Designing a minibinder against NusB

A protein surface that mixes charged groups with greasy ones poses a problem for any partner. Nonpolar side chains gain from being covered, while charges resist losing their water unless something replaces it. The site here, on the transcription antitermination protein NusB from a Xanthomonadales bacterium, is such a mixture. All structures and binding outcomes below come from computer prediction, and none has been measured in an experiment.

Target sequence: MTAKTVTGYEARSRARRRALQALYQWRLNTRAMAEIIAEFLEEQDFSNVDSEFFSDLCNGVIDRQKDLDEQLQIHIDRPIGRLDVMERVILQIGLLELVTFPQTPARVIIDECVDLAHRFGADQGHAFINGVLDKVARTLRKSEALPGNSSAN

Starting binder, 64 residues: MTKEEQIYVIMMKPNPILEDIERQYKEKADAGLPEDHPIMVALRAEWDAVSAKMHQEMDEVRAQ

Folding the sequences together gives this model.
């Protein structure tokens, strides 16, 4: 029953942006993620945001943080703890989606994460995000065969 | 205020102009406009211009 929940590509894109903000806040303090989620939903305008997807991303990253970091580390040539926090959280969201949302095409997930990196990340972060998630997706989404123009090789 | 708190404040600023540009881009892409279409090029350029101040503010904090 989704009559009151906005969904669709743009509503999910906005949800990823909100999840990045909430996860970044979570790293700043000792508050439970459930408390942060409730605050976002109450105090910010979610009328054009897929609020279920937002909550799923936030909780999913928290619940799987150790596993996500271990998998990401395989494809990163420096300790993941030395990454810029913004880039690390973006990668965590991207990997979470690749693992737990098979209905979302890998190219969409990667493009959305690169857009987050353009908006919020350090200089050159978007190229780094693209490279790492492309490698991960080729392993996790073999049936999709990411041969598209941006990732053919 | 720590660097991370400063970054958070910057990223939480509402930017309805960027949101509208992103909405327009998505609508055109879903309608089938290719990425090299002049409208898409213009929307990306507009997005870059509007977002540059926020990104610069974050970079200045990172460089402290």

Each step makes one or more changes to the binder and compares the variant with the parent, the best design so far. The starting design is the first parent. It has no reliably predicted position on NusB, so its residues have no assignable target contacts.

Step 1 combines Glu22→Lys in the binder's first helix with Met58→Ile and Arg62→Ala in its second. The variant is predicted to bind worse and is dropped. Its placement is also uncertain, so contacts offer no explanation.

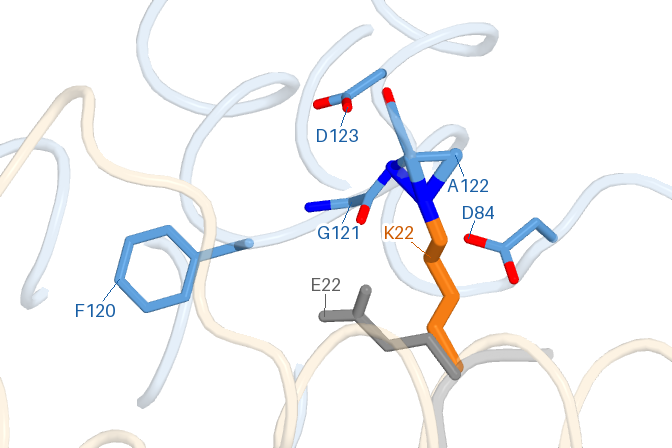
Glu22→Lys near target Asp84 and Phe120, with the parent overlaid on the variant's pose, the old side chain in gray, the new in orange and target residues in blue. Only one of the repeated predictions is pictured each time, with dashes for its possible hydrogen bonds; the text goes by what most predictions agree on, which may be fewer bonds.

Step 2 pairs Glu22→Lys with Glu4→Gln in the first helix and His55→Gln in the second. This set is predicted to diminish binding, and the binder still finds no definite site.

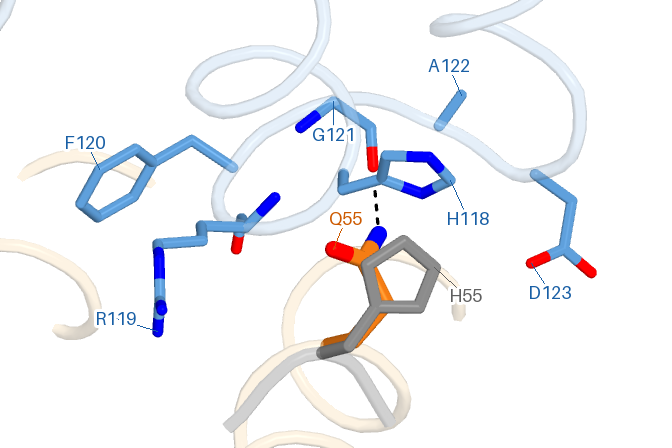
His55→Gln beside target residues His118 through Asp123.

Step 3 stays in the first helix with Glu4→Gln, Tyr8→Ser and Glu22→Lys, removing two acids and an aromatic ring. Predicted binding is worse, with docking unresolved. Lys22 has now appeared in three losing variants, but never alone, so it cannot be singled out.

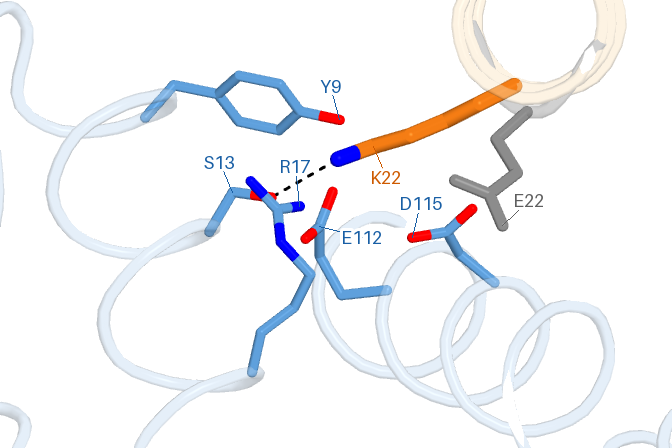
Glu22→Lys near target Tyr9, Ser13 and Arg17, with the parent overlaid on the variant's pose.

Step 4 makes Ile7→Ala, Glu19→Gln and Lys26→Leu along the same helix. Together they are predicted to diminish binding, and no dependable interface emerges to show why.

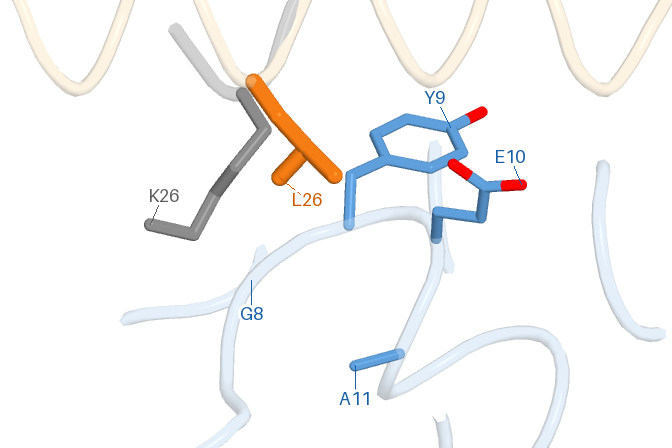
Lys26→Leu near target Tyr9 and Glu10, with the parent overlaid on the variant's pose.

Step 5 tries Arg62→Leu, trading a charge for a hydrocarbon near the binder's C-terminus. Predicted binding is about the same and the placement remains unclear, so the parent stays.

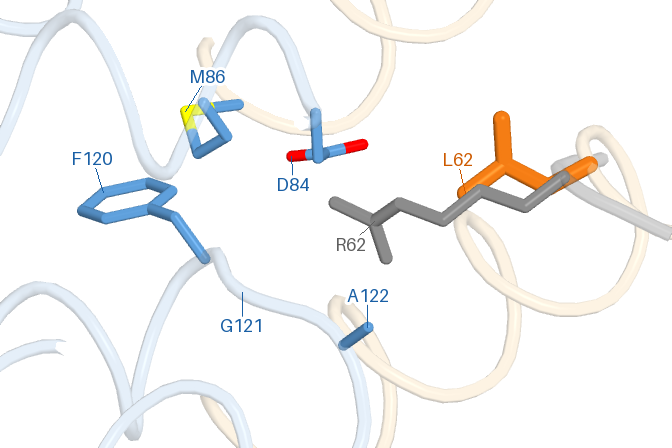
Arg62→Leu with target Asp84, Met86 and Phe120.

Step 6 brings together Glu5→Pro, Glu22→Ile and Arg62→His. The variant is predicted to bind worse. Proline can disturb a helix, but without a trustworthy complex that is only a guess.

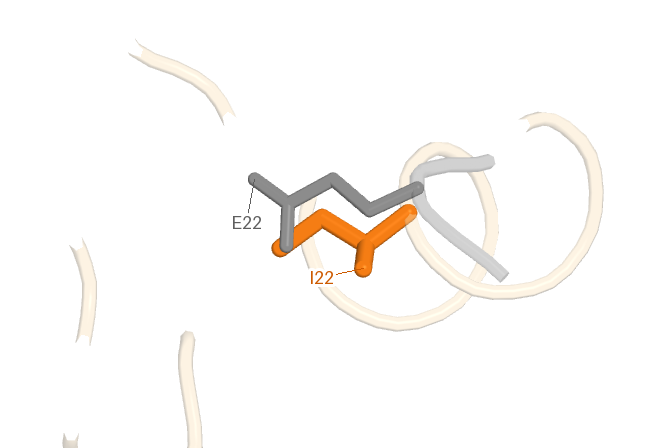
Glu22→Ile, with the parent overlaid on the variant's pose and no target residue near enough to draw.

Step 7 alters the first helix through Met11→Arg, Glu19→Asp and Glu22→Ala. The combination is predicted to diminish binding, again without a settled orientation.

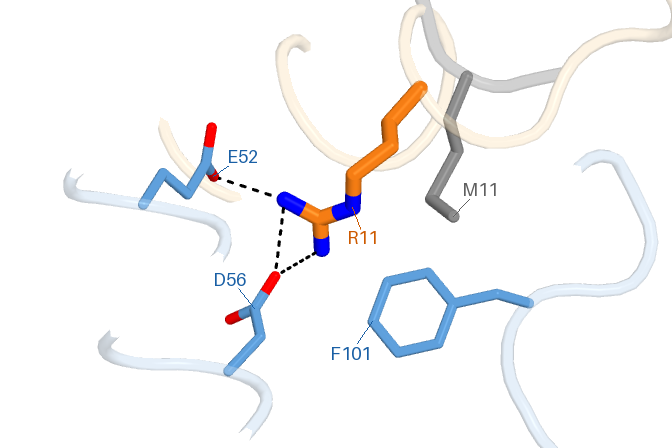
Met11→Arg near target Glu52, Asp56 and Phe101, with the parent overlaid on the variant's pose.

Step 8 makes Met11→Asp and Arg62→Val, shifting the binder's net charge toward negative. It is predicted to bind worse, and there is no credible interface to interpret.

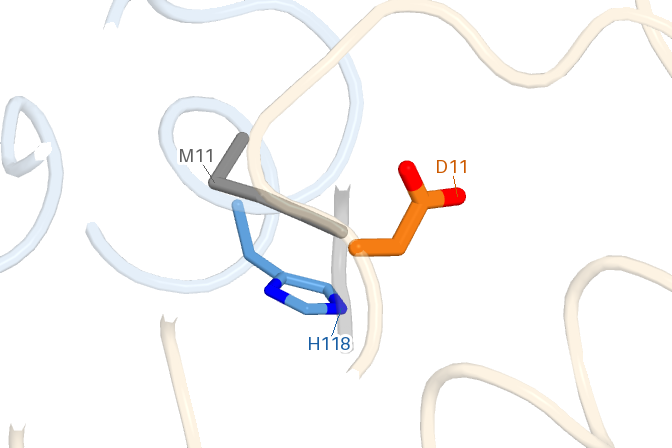
Met11→Asp near target His118, with the parent overlaid on the variant's pose.

Step 9 makes the start of the first helix greasier with Glu5→Phe and Tyr8→Met. Predicted binding is essentially unchanged, the docking stays ambiguous, and neither change is kept.

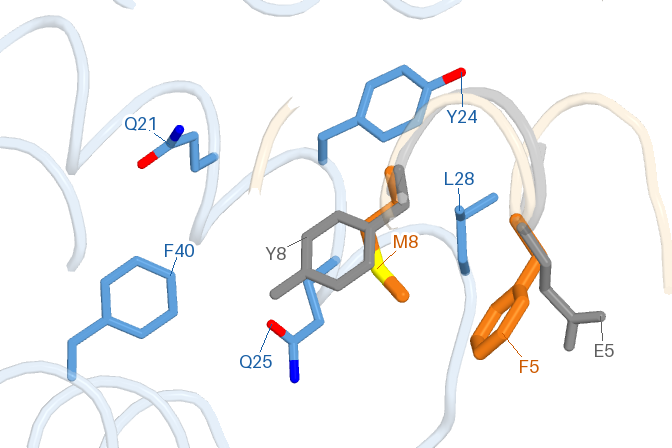
Glu5→Phe and Tyr8→Met with target Tyr24, Gln25 and Leu28.

Step 10 reverses a charge in the second helix with Asp59→Arg. The variant is predicted to bind about as well as the parent. It too lacks a clear site and is set aside.

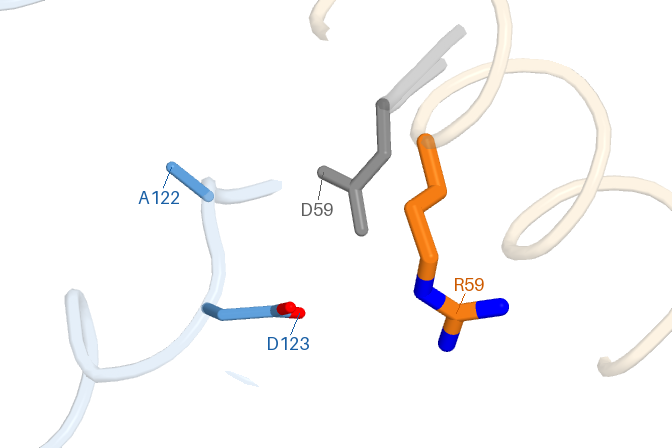
Asp59→Arg beside target Ala122 and Asp123.

Step 11 puts a positive charge in the first helix with Leu18→Arg. Predicted binding holds roughly level, with no firm placement, and the starting design remains the parent.

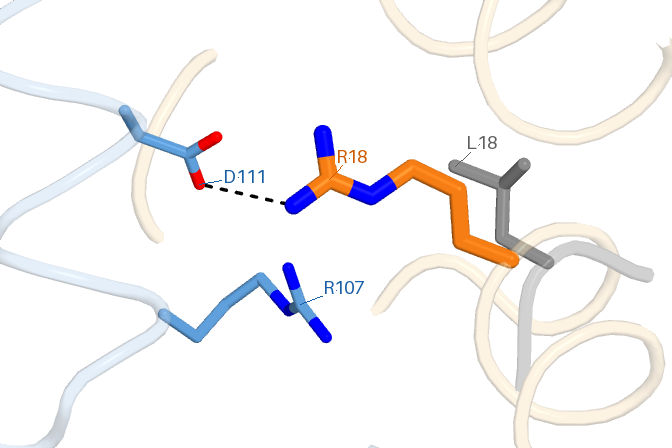
Leu18→Arg near target Arg107 and Asp111, with the parent overlaid on the variant's pose.

Step 12 makes Asn15→Asp, replacing an amide in the first helix with a carboxylate of nearly the same shape. This change is predicted to boost binding greatly, and the variant becomes the parent. The binder now adopts a definite position, where Asp15 forms salt bridges with target Arg18 and Arg119 and a hydrogen bond with target Gln21. Since the size barely differs, charge is the likely cause. An acid between arginines from separate target helices can anchor the binder in a way that a neutral amide cannot.

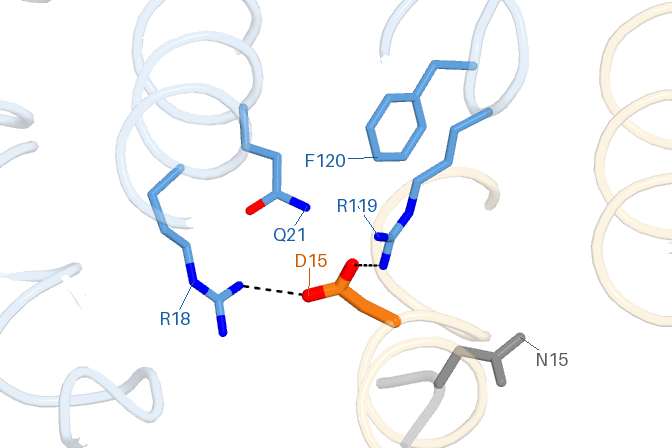
Asn15→Asp with target Arg18, Gln21, Arg119 and Phe120.

Step 13 combines Tyr8→Phe and Ser51→Gln. In the parent, Tyr8 lies against target Tyr24, Gln25 and Leu28 and hydrogen-bonds to Gln25, while Ser51 in the second helix only grazes target Arg119. The variant is predicted to bind better, and both changes carry forward. Phe8 keeps the packing but loses the hydrogen bond. Gln51 rests against Arg119 and hydrogen-bonds to both its side chain and its backbone. Elsewhere, binder Met11 reaches target Leu20 and binder Glu19 pairs with target Arg17, while binder Arg62 loses its salt bridge to target Asp84. Glutamine's longer reach plausibly helps, though the two changes are not tested separately.

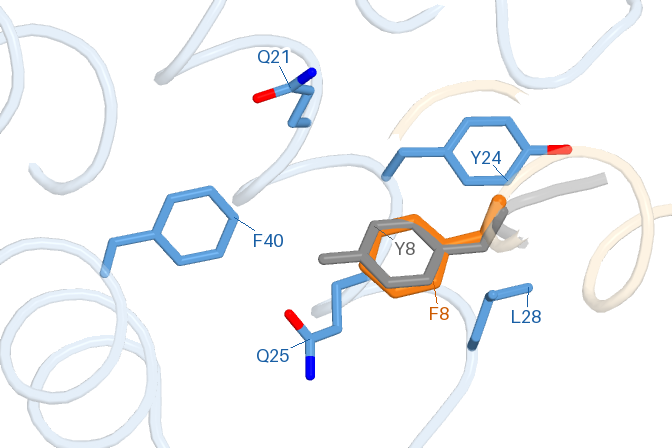
Tyr8→Phe with target Tyr24, Gln25, Leu28 and Phe40.

Step 14 makes Glu57→Leu at a second-helix position with no lasting target contact. The change is predicted to diminish binding and is discarded. Leu57 does not engage the target either, but binder Glu22 loses its packing against target Arg14 and its salt bridge to Arg17. The effect seems indirect, perhaps from removing an acid near a positively charged site.

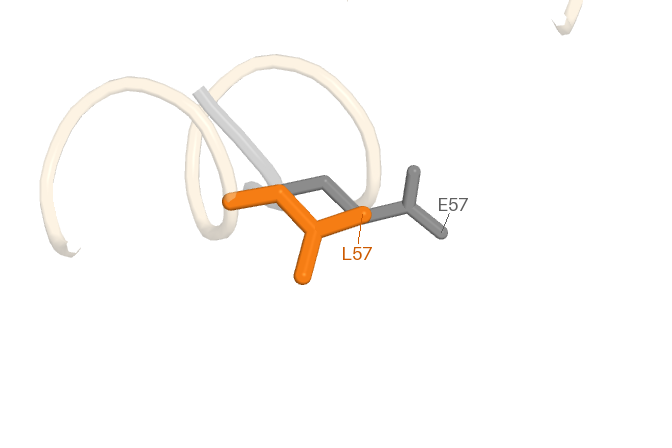
Glu57→Leu, with no target residue near enough to draw.

Step 15 tests Met11→Glu. The parent's Met11 nestles among target Leu20, Gln21, Tyr24, Met86 and Phe120, and its backbone hydrogen-bonds to Gln21. The variant is predicted to bind far worse and is rejected. It no longer docks in any reliable way. This pocket is largely nonpolar, so a carboxylate would probably give up its water with little in return. An acid that suits position 15 fails just one helical turn away.

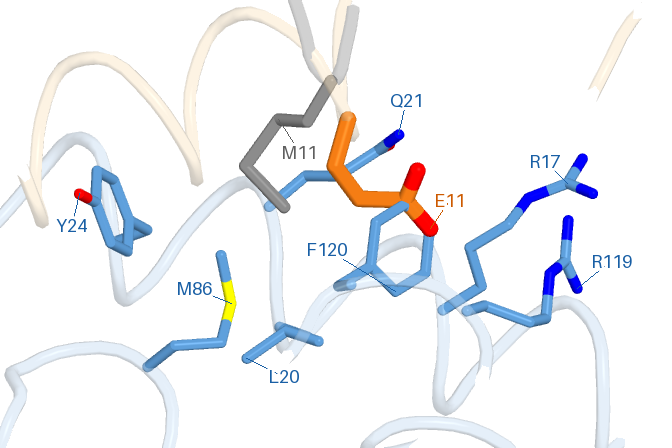
Met11→Glu among target Leu20, Tyr24, Met86 and Phe120, with the variant overlaid on the parent's pose.

Step 16 combines Ile17→Arg in the first helix with Ala49→Glu and Ala63→Asn in the second. None of the old residues holds a steady contact with NusB. The set is predicted to diminish binding sharply, so the parent stays. The new residues also make no steady contact. Binder His55 gains packing against target Asp123, but binder Asp15 and Glu19 lose their salt bridges to target Arg18, and Asp15 loses its bond to target Gln21. The changes may disturb how the helices are presented, though the contacts do not reveal which is responsible.

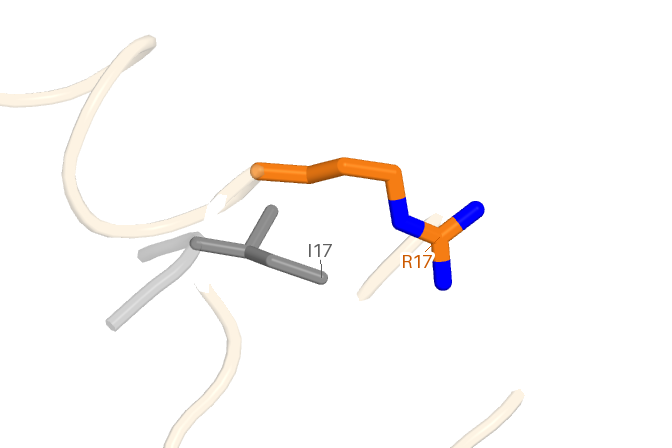
Ile17→Arg, with the parent overlaid on the variant's pose and no target residue near enough to draw.

Step 17 makes Met54→Lys, where the methionine leans from the second helix onto target Phe120. The variant is predicted to bind much worse and is dropped. Lys54 finds no stable partner and the binder shifts, pulling its Met11 off target Leu20 and its Asp15 away from target Arg18 and Gln21. A charged tip is probably a poor cover for the aromatic ring, and may also be repelled by the nearby arginines.

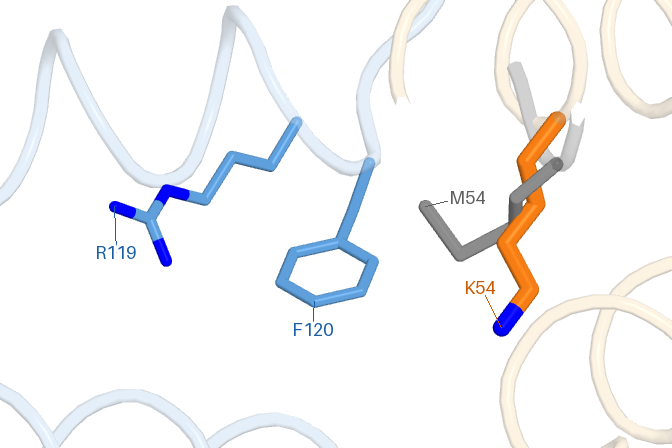
Met54→Lys beside target Arg119 and Phe120.

Step 18 pairs Met11→Val with Asp48→Tyr. Met11 occupies the pocket described above, and Asp48 in the second helix hydrogen-bonds to the backbone of target Met1. Predicted binding is far worse, and neither change survives. Val11 retains only target Met86 and Phe120, while Tyr48 merely brushes Met1. Binder Asp15 and Glu22 gain salt bridges to target Arg119, but binder Met12 leaves target Phe40 and binder Trp47 leaves Arg119. Valine is likely too short to fill the pocket, although the change at 48 may share the blame.

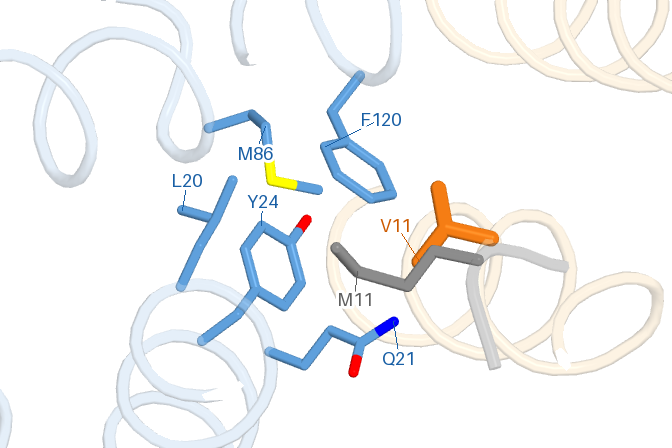
Met11→Val with target Leu20, Tyr24, Met86 and Phe120.

Step 19 makes Phe8→Tyr, Pro14→Tyr and Arg62→Lys. In the parent, Phe8 sits against target Tyr24, Gln25 and Leu28, and Pro14 has no persistent contact. Arg62 lies along target Gly121 and Ala122 and hydrogen-bonds to the backbone of Phe120 and Gly121. The variant is predicted to bind better, and all three changes are kept. Tyr8 recovers the hydrogen bond to target Gln25 and adds packing against Gln21, Lys62 forms a salt bridge with target Asp84, and Tyr14 makes no steady contact. Binder Asp15 gains contacts with target Arg119 and Phe120, while binder Met11 loses target Leu20 and binder Glu22 loses target Arg14. The added polar pairings may explain the gain, as may removing a proline from the helix, but no single change can be credited.

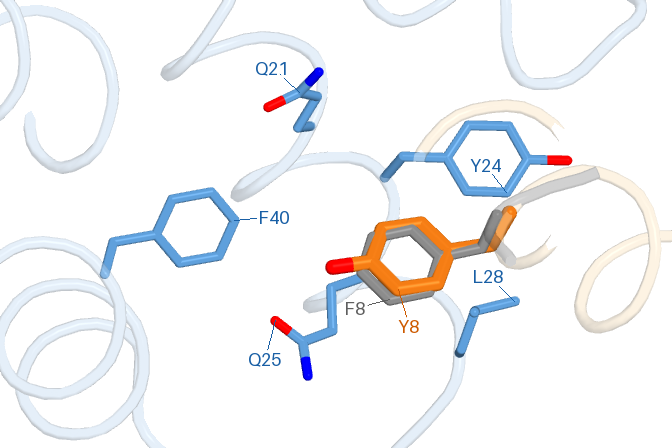
Phe8→Tyr with target Gln21, Tyr24, Gln25 and Leu28.

This variant is the best design overall. It is predicted to bind far better than the start, with a confidently modelled interface, and differs from it by Pro14→Tyr, Asn15→Asp, Ser51→Gln and Arg62→Lys.

Final sequence: MTKEEQIYVIMMKYDPILEDIERQYKEKADAGLPEDHPIMVALRAEWDAVQAKMHQEMDEVKAQ

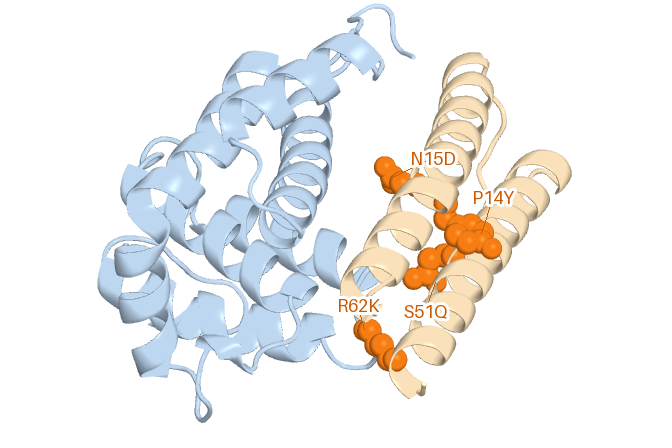
The final complex, with NusB in pale blue, the binder in pale orange and side chains that differ from the start as orange spheres.

The predictions favor a binder that joins an acidic patch to a nonpolar core. The clearest preference is an aspartate at binder position 15, which in the final model pairs with target Arg17 and Arg119 and hydrogen-bonds to Gln21. Binder Glu19 and Glu22 extend this patch across target Arg17, Arg18 and Arg119. The core favors long, uncharged side chains, with binder Met11 among target Tyr24, Met86 and Phe120, and binder Met54 on Phe120. An aromatic ring at binder position 8 covers target Tyr24, Gln25 and Leu28, and both tyrosine and phenylalanine appear in improved designs.

At the rim, the modelled interface uses binder Gln51 and His55 to hydrogen-bond to the target backbone between His118 and Gly121, and binder Lys26 and Lys62 to pair with target Glu10 and Asp84, though their individual worth is not established. The predictions argue against glutamate at 11, lysine at 54 and probably a short side chain at 11. They also advise care with positions that never touch NusB, since changes there can cost contacts elsewhere.